A minibinder for a bacterial AraC family transcriptional regulator

The target, an AraC family transcriptional regulator: MILERKTIGGFNIIGLSIRTDNAEGKAADHINALWQMFYEEDALSKITSRTDDTIYAVYSDYEGDHTKPYRFTIGCRVDDDSVIPDNMDLRHIPKAQYACAKARGEQPRALIEKWQEIWGSDLKRSYEVDFEIYGPDFFDPEKREVPIYLSLEAGA

The starting binder: MREKKSKEELKEVLREIFERYFTDDETREFFEKVYEKLMKLADQAEDAEELRGILRYYLIRAFREFRKRRGGKGFFSPFQLLLLF

Modelled complex:
């Protein structure tokens, strides 16, 4: 699997967070519940310091590779001195060069298939931080594209 | 950038979502009834803000029921699609 490399300056995300793992459908249930909470509690409007309305889905704090527990966060980009709402958490996206995969087409199937391709690949992932971007390309009905950024081992 | 959608634009998003979930006979049968109910409610809604709330409330519950009917096996949920409203 050969992916474009993109350098991202560091930034912060505030959002709703949970700990989960991919065993036996657990991640799907936990992630679905977090998205439901994001909508029902109007989390977007509560992130008053957000720099824009782009939504980030962030995978962090891995205990190993994708087969081990990790933290999942749904939120928005914020500036450095932002106030963190009650029941929300801050996550830092490090400055780094990332591999960028793009899940374009019929969603959510395009996203699912892209992740399956990533997991089946020999890409040298560091599991420091990975994230999905729900921004203008996703909101464009002609594209429905979700970029996936993957942290890499040094020299990968 | 996301912009506030009009009532008519929300109805267009609803149509898009249901077209994407009609991939087999079971899916079409289930979601067609949901769609008919939501379009009736959309006609009754006073404004876009009310309609958005109605759509999210009922779609979240419809997606949960649909996943339950399909055995709940470890596939990615369509909940991200609610961002489109």
């Amino acid at each position: 699997m050969i992916l474009e490399r993109k350098t991202i300056g560091g930034f912060n995300i505030i959002g709703l967070s949970i700990r989960t793992d991919n065993a036996e459908g657990k991640a799907a249930d936990h992630i679905n519940a977090l998205w439901q909470m994001f909508y029902e509690e109007d989390a977007l409007s509560k992130i008053t310091s957000r720099t824009d309305d782009t939504i980030y889905a962030v995978y962090s704090d891995y205990e190993g590779d994708h087969t081990k527990p990790y933290r999942f966060t749904i939120g928005c980009r914020v500036d450095d001195d932002s106030v963190i709402p009650d029941n929300m958490d801050l996550r830092h996206i490090p400055k780094a060069q990332y591999a960028c995969a793009k899940a374009r087409g019929e969603q959510p199937r395009a996203l699912i298939e892209k992740w399956q391709e990533i997991w089946g690949s020999d890409l040298k992932r560091s599991y420091e931080v990975d994230f999905e971007i729900y921004g203008p390309d996703f909101f464009d009905p002609e594209k429905r594209e979700v970029p996936i950024y993957l942290s890499l081992e040094a020299g990968a | 950038m996301r912009e506030k959608k009009s009532k008519e634009e929300l109805k267009e998003v609803l149509r898009e979502i249901f077209e994407r979930y009609f991939t087999d006979d079971e899916t079409r049968e289930f979601f067609e009834k949901v769609y008919e109910k939501l379009m009736k409610l959309a006609d009754q809604a006073e404004d876009a803000e009310e309609l958005r709330g109605i759509l999210r409330y009922y779609l979240i519950r419809a997606f949960r029921e649909f996943r339950k009917r399909r055995g709940g096996k470890g596939f990615f949920s369509p909940f991200q699609l609610l961002l489109l409203f």

Every structure and binding outcome here is a computed prediction, not a laboratory measurement.

1. Consider S77V/F79W/Q80P, which is predicted to bind far worse than the starting design, our baseline. In the binder's fourth helix, Ser77 grazes target Asn32, Phe79 lies against target Asn32, Trp35 and Gln36, and Gln80 meets target Trp35 and Tyr134. The variant has no reliable placement, so we cannot tell which replacement is responsible.

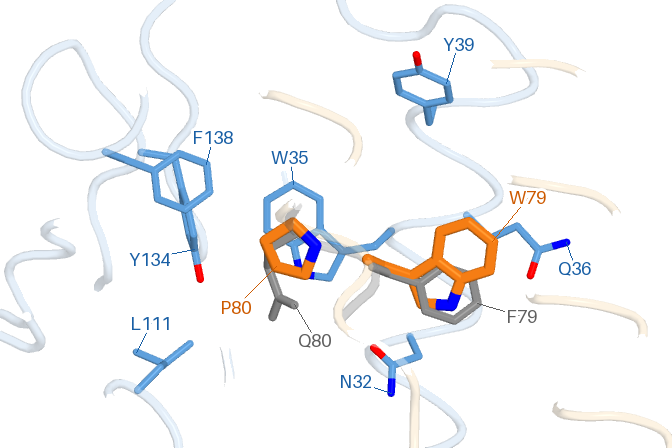
F79W and Q80P near target Trp35, Tyr39 and Tyr134, with old side chains gray, new ones orange and target residues blue. In every panel, a dashed line is a polar contact in that particular model; the discussion ignores those that don't recur across predictions.

2. The predicted binding outcome for D24E/F75H, against the baseline, is a loss. Binder loop position 24 makes no lasting contact in either form. His75 newly reaches target Ile31, Tyr59, Trp115 and Trp119, but salt bridges from binder Arg61 to target Glu40 and binder Arg67 to target Asp29 disappear. The new packing may not repay their loss.

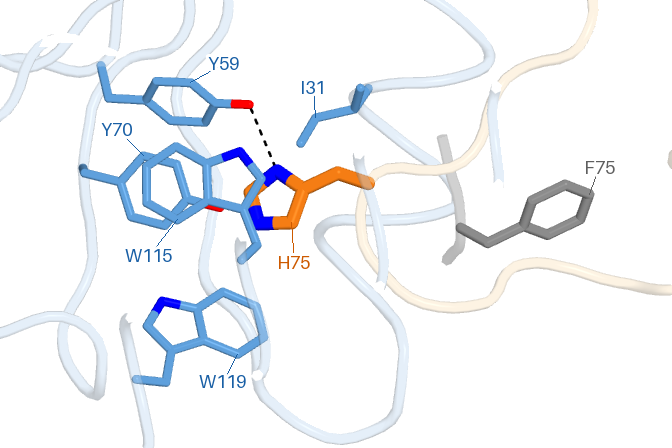
F75H with target Ile31, Tyr59, Trp115 and Trp119, the old binder overlaid on the new pose.

3. Note that R56S/S77T/L84M is expected to weaken the complex greatly. Binder Arg56, in the third helix, normally rests on target Tyr39, and Leu84 on target Phe138, Phe139 and Arg144. Shortening one and making the other more flexible could loosen both contacts, though the variant docks too uncertainly to show this.

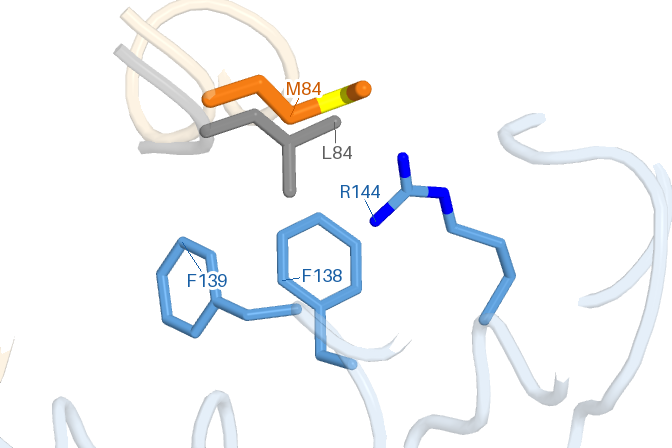
L84M beside target Phe138, Phe139 and Arg144.

4. After R64H/Q80T/L83M, the binder shows a large loss in predicted affinity, and no dependable pose. Its Arg64 only brushes target Gln36, but its Leu83 nestles among target Trp35, Tyr39, Ile55, Tyr134, Phe138 and Phe139. Branched leucine may fit that greasy pocket better than methionine, although threonine at 80 also alters a contact with its rim.

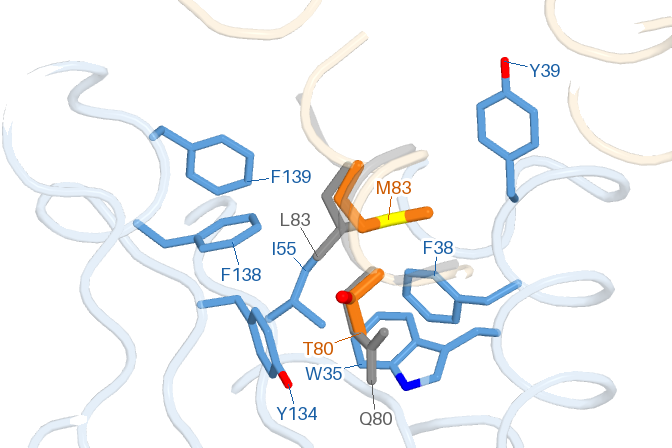
L83M and Q80T among target Trp35, Tyr39, Ile55 and Tyr134.

5. Introduced into this binder, F76W/L84Q is a major setback for modelled binding. It enlarges the ring that touches target Ile112 and puts a polar amide where leucine meets target Phe138 and Phe139. Either could be costly, but no trustworthy arrangement emerges to check.

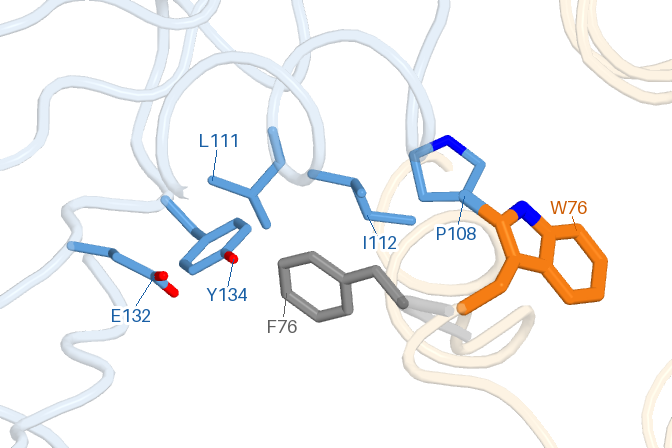
F76W near target Pro108, Leu111 and Ile112.

6. Predicted binding under R2G/R20Y/F76M is severely impaired. In the baseline, binder Arg2 touches target Phe139, Arg20 touches target Glu106, and Phe76 touches target Ile112. Tyrosine at 20 removes a positive charge near target Arg144, which might help, yet the variant finds no convincing pose and the cause stays open.

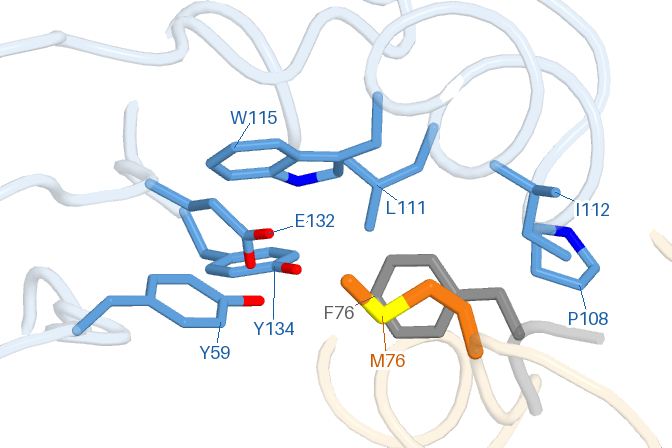
F76M near target Leu111, Ile112 and Trp115.

7. Consider R61H/Q80W, which is predicted to worsen binding sharply. Histidine is shorter than binder Arg61 and mostly uncharged, a poor substitute in the salt bridge to target Glu40. Tryptophan at 80 may also crowd target Trp35 and Tyr134. With the docking unresolved, both ideas remain inferences.

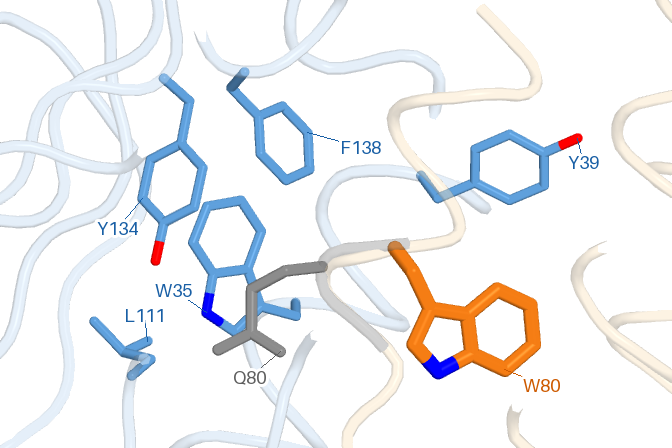
Q80W beside target Trp35, Tyr134 and Phe138.

8. The computed binding outcome for P78R/F79W/L82F is a heavy loss. Binder Pro78 normally sits against target Pro108, and Leu82 against target Tyr39. Every replacement adds bulk to the fourth helix, perhaps more than fits at once, and the model cannot place the variant with confidence.

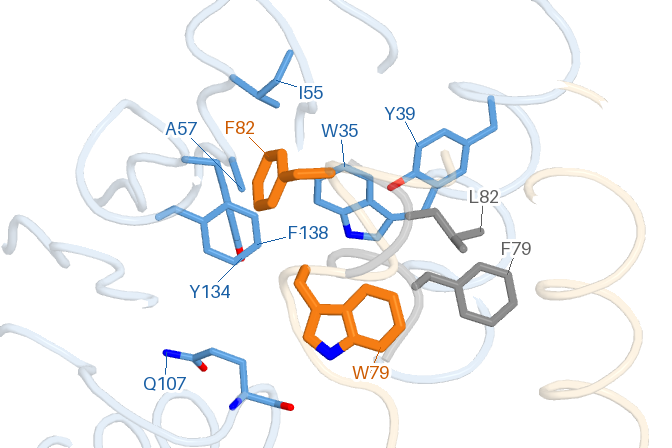
F79W and L82F with target Trp35, Tyr39 and Tyr134, the variant overlaid on the earlier design's pose.

9. Note that R56L/L82F is expected to destabilize the complex badly. Both original binder residues lean on target Tyr39, and the variant has no settled pose. Leucine and phenylalanine are reasonable partners for an aromatic ring, so shape may matter here more than added hydrophobicity.

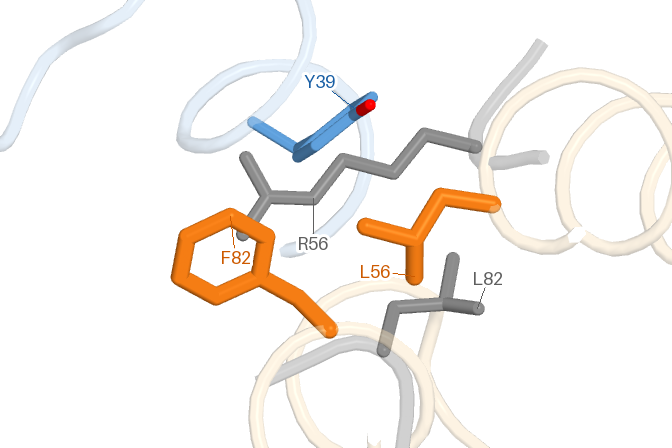
R56L and L82F around target Tyr39.

10. After R67A/F79Y, predicted affinity falls far below the baseline. Alanine gives up the salt bridge to target Asp29. Binder Tyr79 gains a hydrogen bond to target Gln36, but loses its packing on target Asn32 and its backbone bond to target Tyr39. Binder Arg61 and Pro78 also let go, so the new bond seems poor compensation.

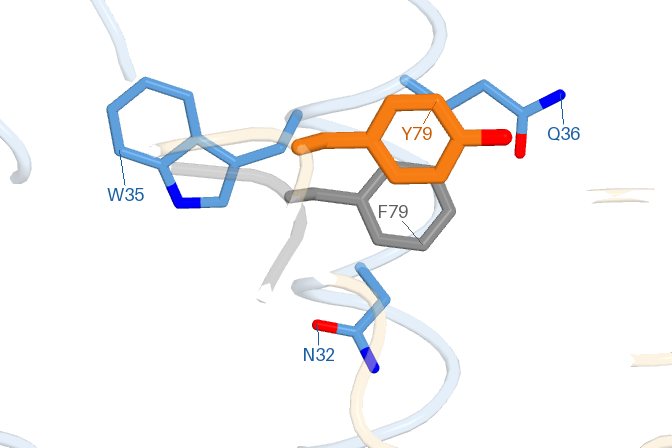
F79Y beside target Asn32, Trp35 and Gln36.

11. Introduced into this binder, L38A/F76G/L83Q is a setback for predicted binding. Binder position 38, in the second helix, stays out of the interface. Gly76 merely skims the target where phenylalanine packed on Ile112. Gln83 keeps most of leucine's neighbours but stops packing on target Tyr39, and burying an amide among hydrophobic groups probably carries a cost.

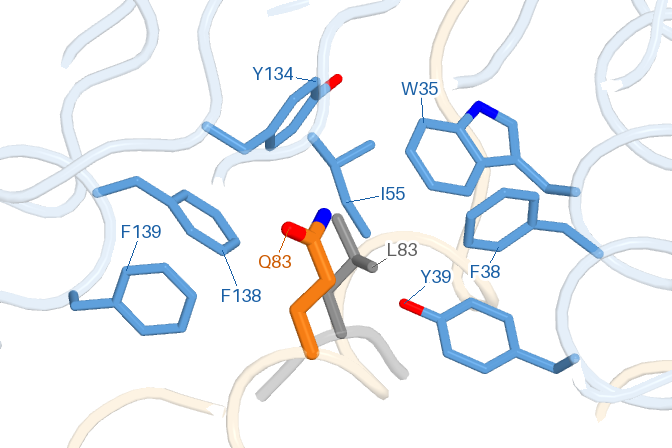
L83Q among target Trp35, Tyr39, Ile55 and Phe138.

12. Predicted binding under D24E/S77V/F79W is improved, and this variant becomes the baseline. Binder Val77 now packs on target Asn32 and bonds to it through its own backbone. Trp79 retains phenylalanine's contacts, extends onto target Tyr39 and hydrogen-bonds to the backbone of target Asn32, as an indole NH can. Binder Arg64 takes over the salt bridge to target Glu40, while Glu24 makes no persistent contact. Val77 and Trp79 also appear in variant 1, so their value evidently depends on the accompanying replacements.

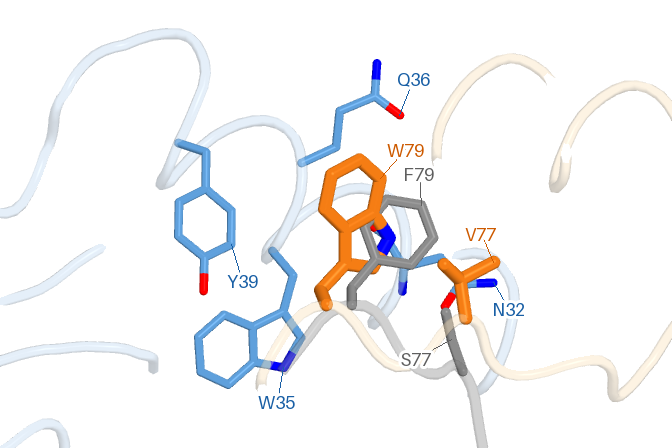
F79W and S77V with target Asn32, Trp35, Gln36 and Tyr39.

13. Consider E16Q/R67Y/G72P, which is predicted to bind far worse than this baseline. Neutral Gln16, in the binder's first helix, drops the salt bridge to target Arg144. Tyr67 hydrogen-bonds to target Asp29 but loses arginine's contacts with target Asn32, Ala33 and Gln36. Loop position 72 still only grazes target Asp29, though proline's stiffness may be why binder Phe75 and Phe76 lose contacts nearby.

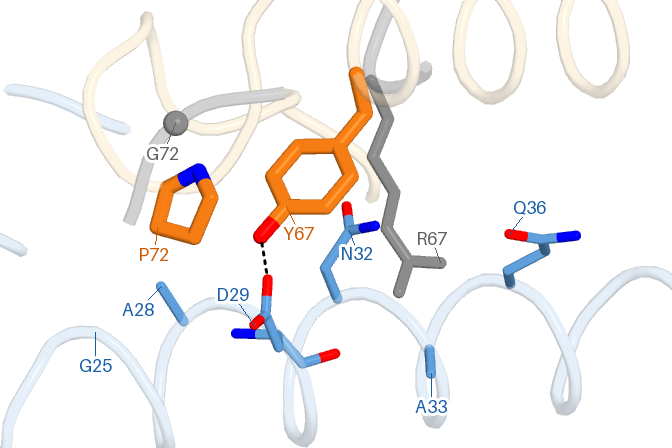
R67Y and G72P near target Asp29, Asn32, Ala33 and Gln36.

14. The predicted binding outcome for I60N/V77Y/P78Y is a large loss against the baseline. Binder Ile60 packs on target Tyr39 and Glu40, whereas asparagine scarcely reaches Glu40. Tyr77 leaves target Asn32 for Pro108 and Ile112, and Tyr78 loses proline's hold on target Gln107 and Pro108. Neighbouring tyrosines may be hard to accommodate together.

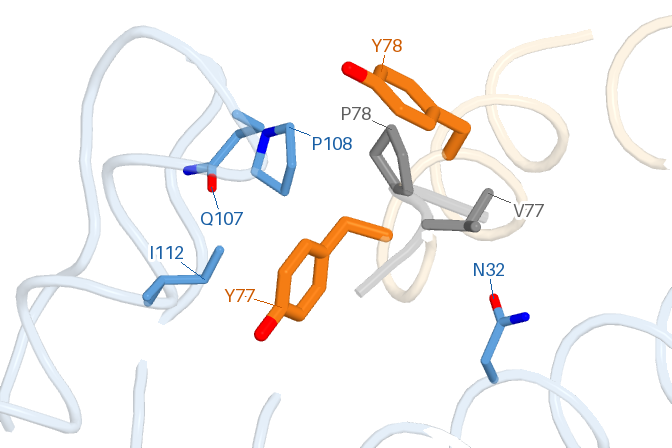
V77Y and P78Y with target Asn32, Gln107, Pro108 and Ile112.

15. Note that P78F/Q80P is expected to strengthen the complex, and both replacements are kept. Binder Phe78 preserves the packing on target Gln107 and Pro108. Pro80 gives up a hydrogen bond to target Tyr134 but adds Phe138 and Phe139 to its packing partners, a plausible fit for a compact nonpolar ring. The binder shifts, trading its Glu16 salt bridge with target Arg144 for one between its Arg20 and target Glu142. Since Pro80 also features in variant 1, the gain belongs to the combination.

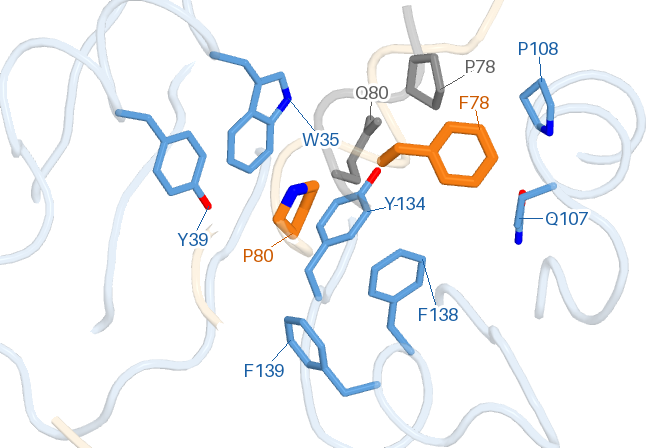
Q80P and P78F with target Trp35, Gln107, Pro108, Tyr134, Phe138 and Phe139.

The best design carries D24E/S77V/P78F/F79W/Q80P and is predicted to bind far better than the starting one, with a confidently modelled interface.

Its sequence: MREKKSKEELKEVLREIFERYFTEDETREFFEKVYEKLMKLADQAEDAEELRGILRYYLIRAFREFRKRRGGKGFFVFWPLLLLF

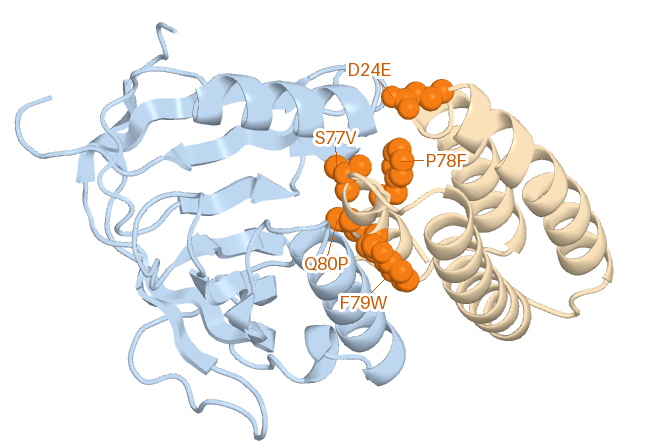
The whole final complex, with the target pale blue, the binder pale orange and side chains that differ from the start as orange spheres.

So what does this target want? The predictions favor a hydrophobic fourth helix laid across its aromatic surface. Binder Trp79 covers target Trp35, Gln36 and Tyr39 and hydrogen-bonds to Asn32. Compact Val77 and Pro80 meet target Tyr134 and Phe138, while Phe76 rests on target Ile31 and Leu111, and Phe78 on Gln107 and Pro108. Leucines at 81 to 84 reach target Tyr39, Leu44, Ile55, Phe138 and Phe139.

Around that core, the predictions favor long polar side chains: binder Arg20 for target Glu142, Arg64 for Glu40, and Arg56 and Arg67 for the backbone of Tyr39 and Asp29. Binder Glu24 ends up bonding to the backbone of target Arg109, despite the like charge of Glu106 nearby.

They argue against polar replacements at binder positions 60, 83 and 84, against giving up Arg56, Arg67 or Phe76, and against Trp80, Phe82 or paired tyrosines at 77 and 78. No replacement is tested alone, so these preferences apply to combinations: a side chain from a poorly predicted variant can still suit this target in different company.